The nanobody covered a patch of β-strands and adjoining loops on a carboxypeptidase-like regulatory domain-containing protein from Flavobacterium. Hydrophobic side chains shared this surface with several glutamates.

Target sequence: MKQLLYISFFLFSILSFGQNIKTKTIKVFVFGSVSYIKTQIPVFEADILIYTDGRVRETKTDKDGKFQIEVKEGDELIFSVLGYDEQKILITDKNCYKIFLWSKDFDVWESRKTFKKNRRYYRKLEKEILKKEKKGIYDCFD

Starting nanobody: EVQLVESGGGLVQAGGSLRLSCVASGITVRNNYMAWYRQPPGNERDWVATIIPSKISYADSVKGRFTVSRDNAKNTLYLQMNSLEPEDTATYYCWDFRRRIWGQGTLVTVSS

Predicted complex (target, then binder):
């Protein structure tokens, strides 16, 4: 049932773009700010809303903060991820994109103990992400 | 609990106008990604309009006749329908993309 609805929605989107316009699959890496560290890190396994030309598509980032989506050159995509400001990109001849999201500035009180625990966790994660970056895990190869 | 409740449907003559409401609870309509859909009798749900913080978009069949708006103070999404046609006869639903919920719907019947 859900698979049939997804396929139907996808086919409708292709037909709506008309003739002589080639669709392509792009890869998108999603990074977001985190209060405890300076490095923007991948937004793992997060629900993404993508607005394009009147339509909203839903997808999810993988364990590396990555997703794929069909687009055409000239498309303007508006991305929405819970807790982050919207981000817009223009689709060009490139097939891989990195987007960088800034967290909304909501001051939420947390205890000093909780803050230190979270900061320790994110500093450890930051080291892991920097290792993966050096290995080329987040590289766009056009 | 997150809930969307549509109202304002009814019987109207062709050429008439009607305003639908979608009252939200458990979520806010401010800066949210929401839509109106409609389901004609015996048919699938069709997209009518989408509202996001920066844009509002409409299906071609309703563009120029229907208008979406928000009242943040009442936490309500509106659909103003003008120049109604018999083909607009349907149950109208509001949709919240982030929570993936529908309202219960409100029936609009447009007579010739």

Residues were numbered sequentially along each chain, not by an antibody scheme. All structures and changes in binding were computed, and none was measured at the bench.

At the outset, binder Tyr33 in CDR1 lay against target Leu49, Val56, Ser80 and Glu86, hydrogen-bonding to the last. CDR2 covered target Tyr51 and Ile78, while CDR3 reached target Leu49, Val56, Glu58, Ser80 and Leu82. Each step changed the parent sequence, meaning the best binder up to that point.

The first step, I52D+S57K+R98N, greatly weakened predicted binding. In the parent, binder Ile52 (CDR2) rested on target Tyr51 and Ile78, and binder Ser57 (CDR2) hydrogen-bonded to the backbone of target Gly54. Binder Arg98 (CDR3) lay along target Leu49 and Leu82 and hydrogen-bonded to Ser80. The variant could not be placed reliably. A charge on a hydrophobic patch and a shortened reach at position 98 were both possible causes.

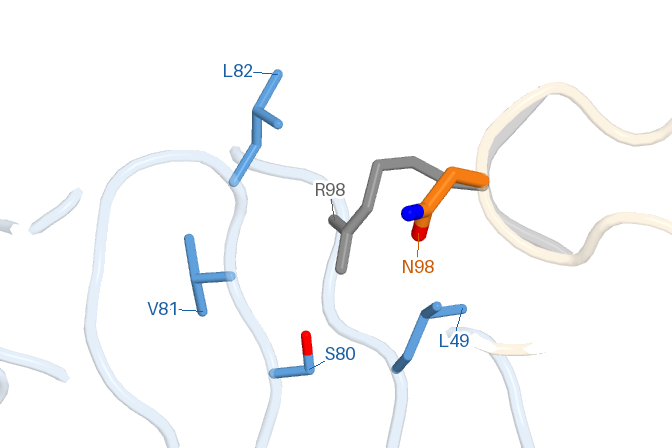
R98N overlaid on the parent pose near target Leu49, Ser80, Val81 and Leu82, with the old side chain gray, the new one orange and target residues blue. These views use one predicted model apiece and draw its polar contacts as dashes; the text counts only contacts that most of the models share.

The modelled affinity conferred by S57W+R98L+R100H trailed far behind that of the parent sequence. Besides altering the binder's two hydrogen-bonding residues at 57 and 98, this step removed the salt bridge from binder Arg100 (CDR3) to target Glu58. A shorter, mostly neutral histidine would be a poor substitute there, but with no dependable pose the three effects could not be separated.

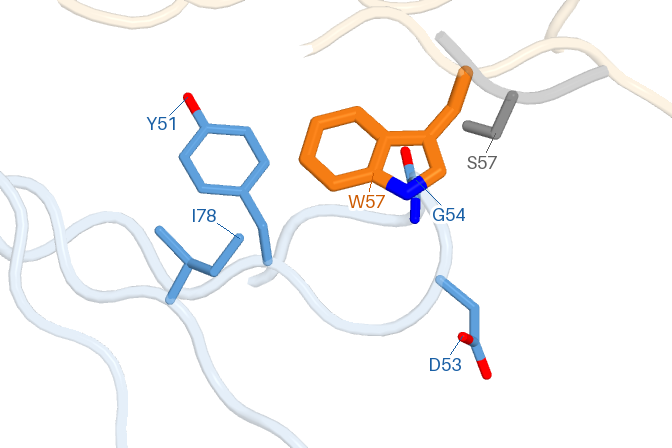
S57W beside target Tyr51, Asp53, Gly54 and Ile78.

Following K55I+W95H+R98L, expected affinity decreased sharply. Binder Lys55 (CDR2) had leaned on target Tyr51 and Ile78 while pairing with Glu76, whereas binder Trp95 (CDR3) had made no lasting contact. No clear binding mode emerged. Isoleucine and leucine kept the hydrocarbon character of the lysine and arginine stems but lacked their charged tips, which may have mattered.

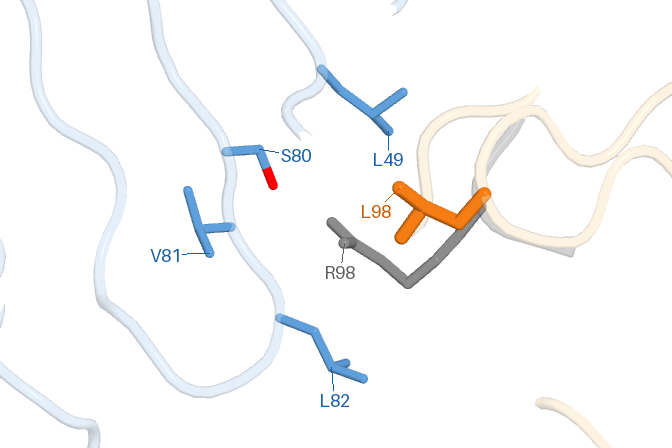
R98L overlaid on the parent pose near target Leu49, Ser80, Val81 and Leu82.

The binder with S54T+S57T+R100S was predicted to underperform the parent sequence by a wide margin. Binder Ser54 (CDR2) had only grazed target Ile78 and Glu86. Both threonines kept a hydroxyl, while serine at 100 gave up the charge facing target Glu58. That loss was a plausible cause, although the uncertain pose left crowding by threonine open too.

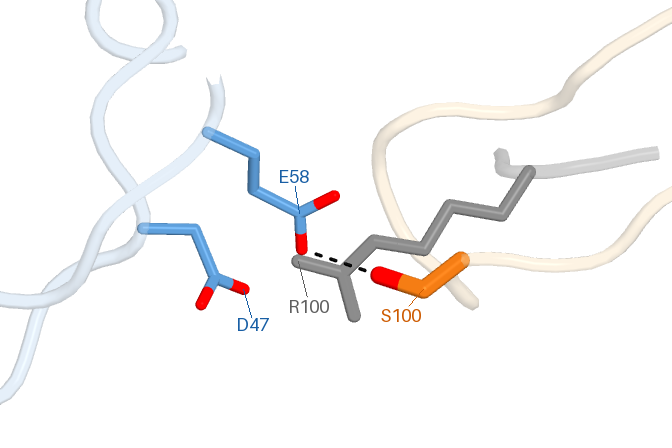
R100S with target Asp47 and Glu58.

K55P+S57T+R100K weakened computed binding severely. Proline removed the binder's bridge to target Glu76 and would have constrained the CDR2 backbone. Lysine at 100 kept a positive charge for target Glu58, and threonine at 57 kept a hydroxyl for Gly54. The complex was too uncertain to show whether either mild change was tolerable alone.

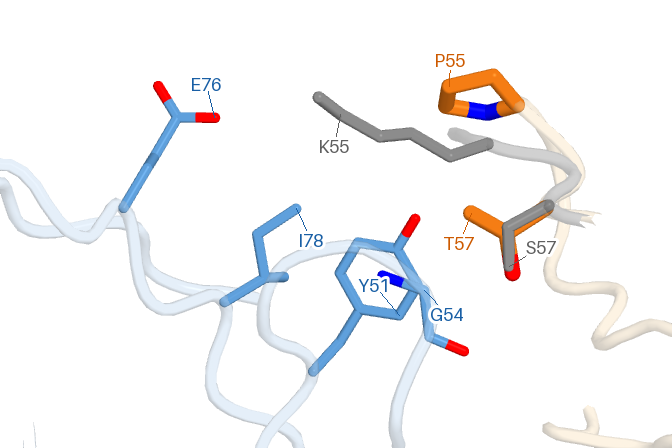
K55P and S57T overlaid on the parent pose near target Tyr51, Gly54, Glu76 and Ile78.

The predicted affinity conferred by T50S+F97I+R98T fell well short of the parent's. Binder Thr50 (CDR2) had merely brushed target Gly54 and Val56, but binder Phe97 (CDR3) had pressed against Leu49 and Val56. No convincing pose remained. Shrinking positions 97 and 98 together probably left target Leu49 poorly covered.

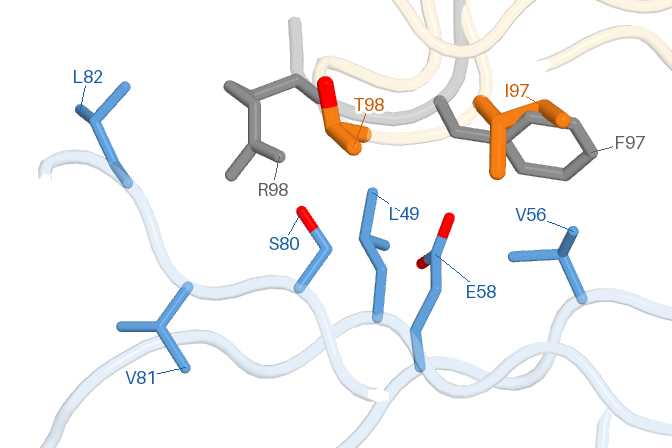
R98T and F97I overlaid on the parent pose near target Leu49, Val56, Glu58, Ser80, Val81 and Leu82.

Following Y33W+T50A+S54Y, modelled affinity increased greatly. Binder Trp33 kept the tyrosine's contacts, including a hydrogen bond to target Glu86, and extended to Ile50, Tyr51, Ile78 and Phe79. Binder Ala50 remained marginal, and Tyr54 found no steady partner. Elsewhere, binder Arg98 gained contact with target Val81 and a hydrogen bond to the Asp47 backbone, while framework Trp47 of the binder left target Gly54.

The broad indole, covering more of the strands while still donating a hydrogen bond, was the likeliest source of the gain, though it was not tested alone. All three changes entered the parent sequence.

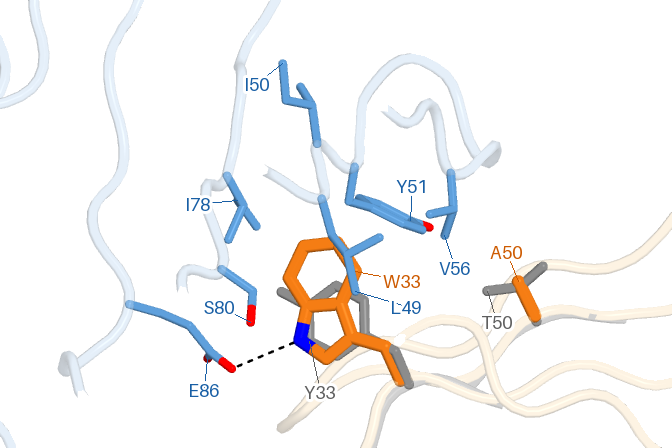
Y33W and T50A among target Leu49, Ile50, Tyr51, Val56, Ile78, Ser80 and Glu86.

The binder with Y54T was expected to outbind this new parent. Threonine lightly touched target Ile78, where tyrosine had held no contact, but binder Arg98 lost its recent links to target Asp47 and Val81. These contacts did not readily explain the gain. Thr54 was carried forward.

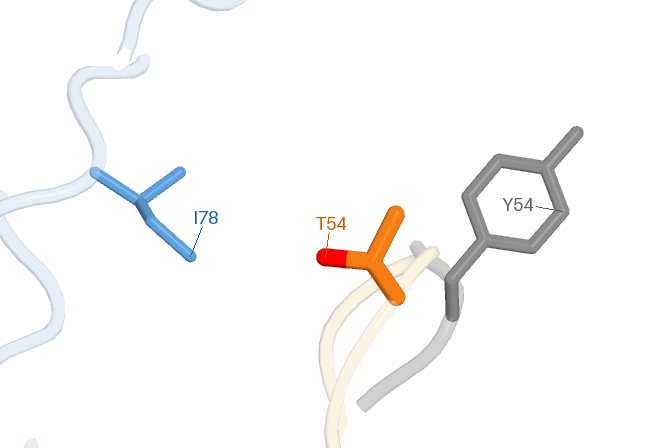
Y54T next to target Ile78.

W33H+F97I+R98G greatly weakened predicted binding, and the variant had no trustworthy pose. All three binder positions had met target Leu49, and all became smaller. Histidine offered much less surface than tryptophan, and glycine had no side chain to bond with target Ser80, so the hydrophobic center was probably left exposed.

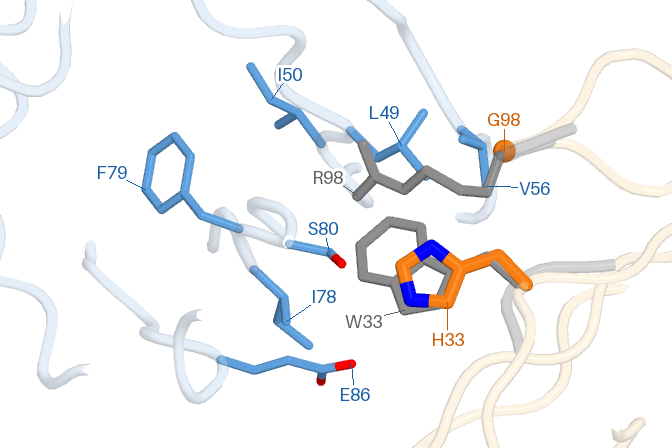
W33H and R98G overlaid on the parent pose near target Leu49, Ile50, Val56, Ile78, Phe79, Ser80 and Glu86.

The computed affinity conferred by W33Y+I56T+F97Y lagged far behind the parent's. Binder Ile56 (CDR2) had only skimmed target Tyr51, and tyrosine at 97 added a hydroxyl to a ring facing target Leu49 and Val56. No firm pose was found. Since the starting binder had docked with Tyr33, the reversion alone seemed unlikely to explain everything.

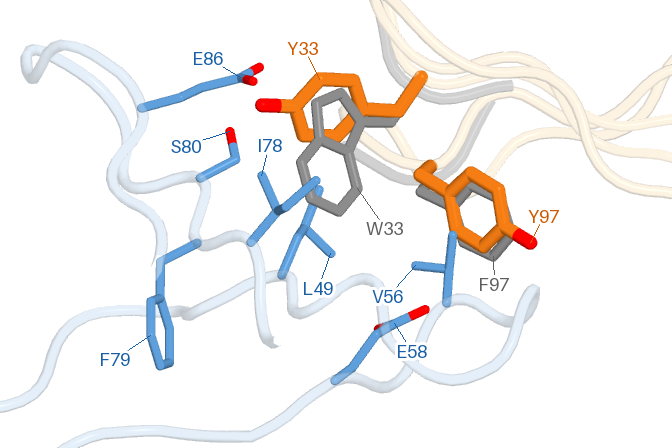
W33Y and F97Y overlaid on the parent pose near target Leu49, Val56, Glu58, Ile78, Phe79, Ser80 and Glu86.

Following P53E, expected affinity dropped steeply. Binder Pro53 (CDR2) had sat against target Glu86, and this single change was enough to lose a well-defined pose. Repulsion between the glutamates was a likely reason, perhaps compounded by a more flexible loop.

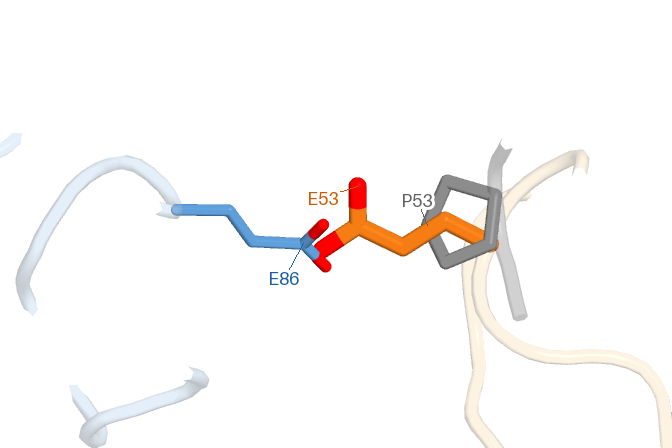
P53E overlaid on the parent pose near target Glu86.

The binder with W33L+R98Q+R100H was predicted to fare far worse than the parent sequence, and its position was unresolved. Leucine could supply neither the indole's breadth nor its hydrogen bond to target Glu86. Replacing both binder arginines also withdrew positive charge from an acidic neighborhood, including the bridge to target Glu58. Any of these could have contributed.

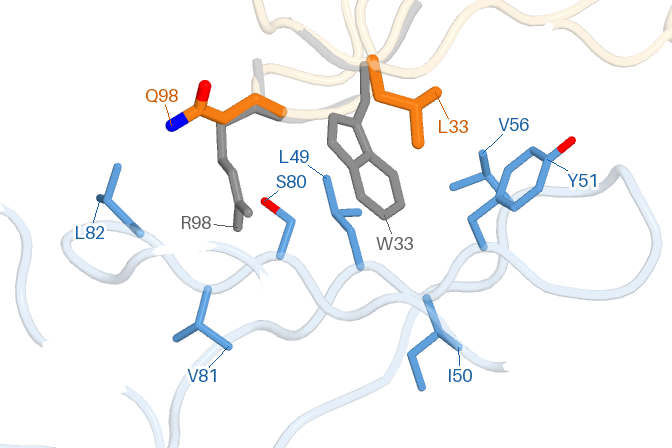
W33L and R98Q overlaid on the parent pose near target Leu49, Ile50, Tyr51, Val56, Ser80, Val81 and Leu82.

R98F weakened modelled binding. The ring still covered target Leu49 and Leu82 and also touched Ser80 and Val81, but arginine's hydrogen bonds to Ser80, including the one to its backbone, were gone. Binder Trp33 also lost target Phe79, and binder Lys55 lost its bridge to target Glu76. Hydrophobic contact apparently preserved the pose without making up for the polar bonds.

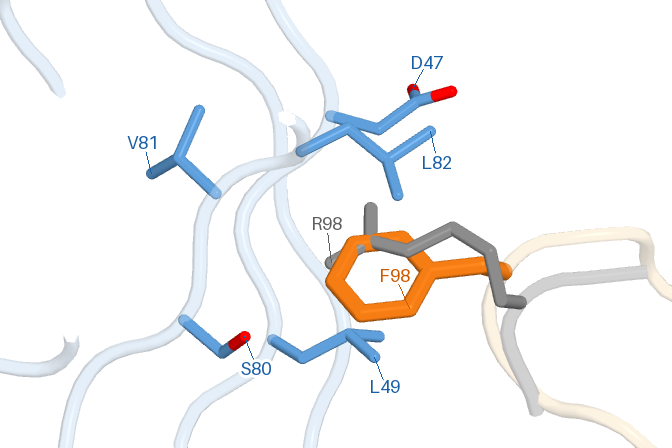
R98F with target Asp47, Leu49, Ser80, Val81 and Leu82.

The predicted affinity conferred by F97M was far below the parent's. Binder Phe97 had lain on target Leu49 and Val56, whereas methionine gave no reliable placement. A flexible chain, although hydrophobic, presumably fitted this spot less well than a rigid, flat ring.

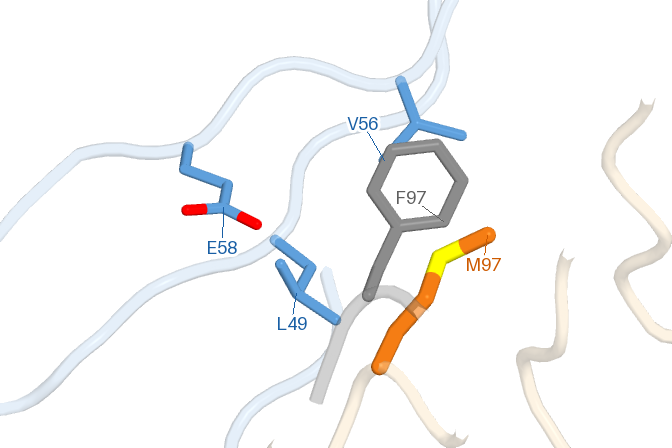
F97M with target Leu49, Val56 and Glu58.

Following F97L, computed affinity decreased greatly. Binder Leu97 still touched target Leu49 and Val56, so the contact partners did not account for the loss. Together with the methionine result, this suggested that the size and shape of the ring mattered beyond hydrophobicity.

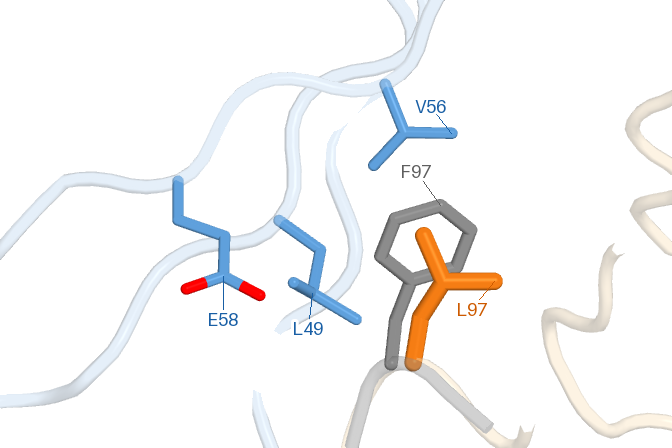
F97L with target Leu49, Val56 and Glu58.

The best binder was the one produced by Y54T, which differed from the start by Y33W+T50A+S54T. Its interface was modelled with confidence, and it was predicted to bind far better than the starting nanobody.

Final nanobody: EVQLVESGGGLVQAGGSLRLSCVASGITVRNNWMAWYRQPPGNERDWVAAIIPTKISYADSVKGRFTVSRDNAKNTLYLQMNSLEPEDTATYYCWDFRRRIWGQGTLVTVSS

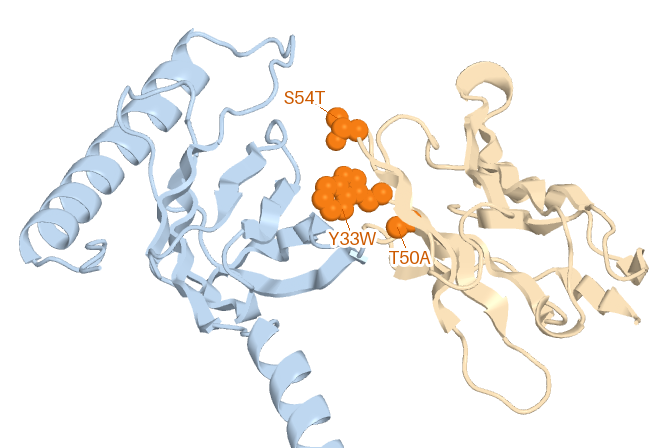
The whole final complex, with the target pale blue, the binder pale orange and side chains that differ from the start as orange spheres.

On this target, the predictions favored aromatic cover of the hydrophobic strands, edged by polar bonds. Binder position 33 did best as tryptophan, spanning target Leu49 to Tyr51, Val56 and Ile78 to Ser80 while bonding to Glu86. Position 97 favored phenylalanine over target Leu49 and Val56. Position 98 favored arginine, with its stem on target Leu49 and Leu82 and hydrogen bonds to Ser80. Proline suited position 53, and threonine was preferred to tyrosine at 54.

The best model also kept binder Ile52 on target Tyr51 and Ile78, binder Ser57 bonded to target Tyr51 and Gly54, and binder Lys55 and Arg100 paired with target Glu76 and Glu58, respectively. These were only changed in groups, so their individual worth was less certain. The predictions argued against placing an acid opposite target Glu86, replacing the ring at binder position 97 with an aliphatic chain, or trading the hydrogen bonds of binder Arg98 for hydrophobic bulk.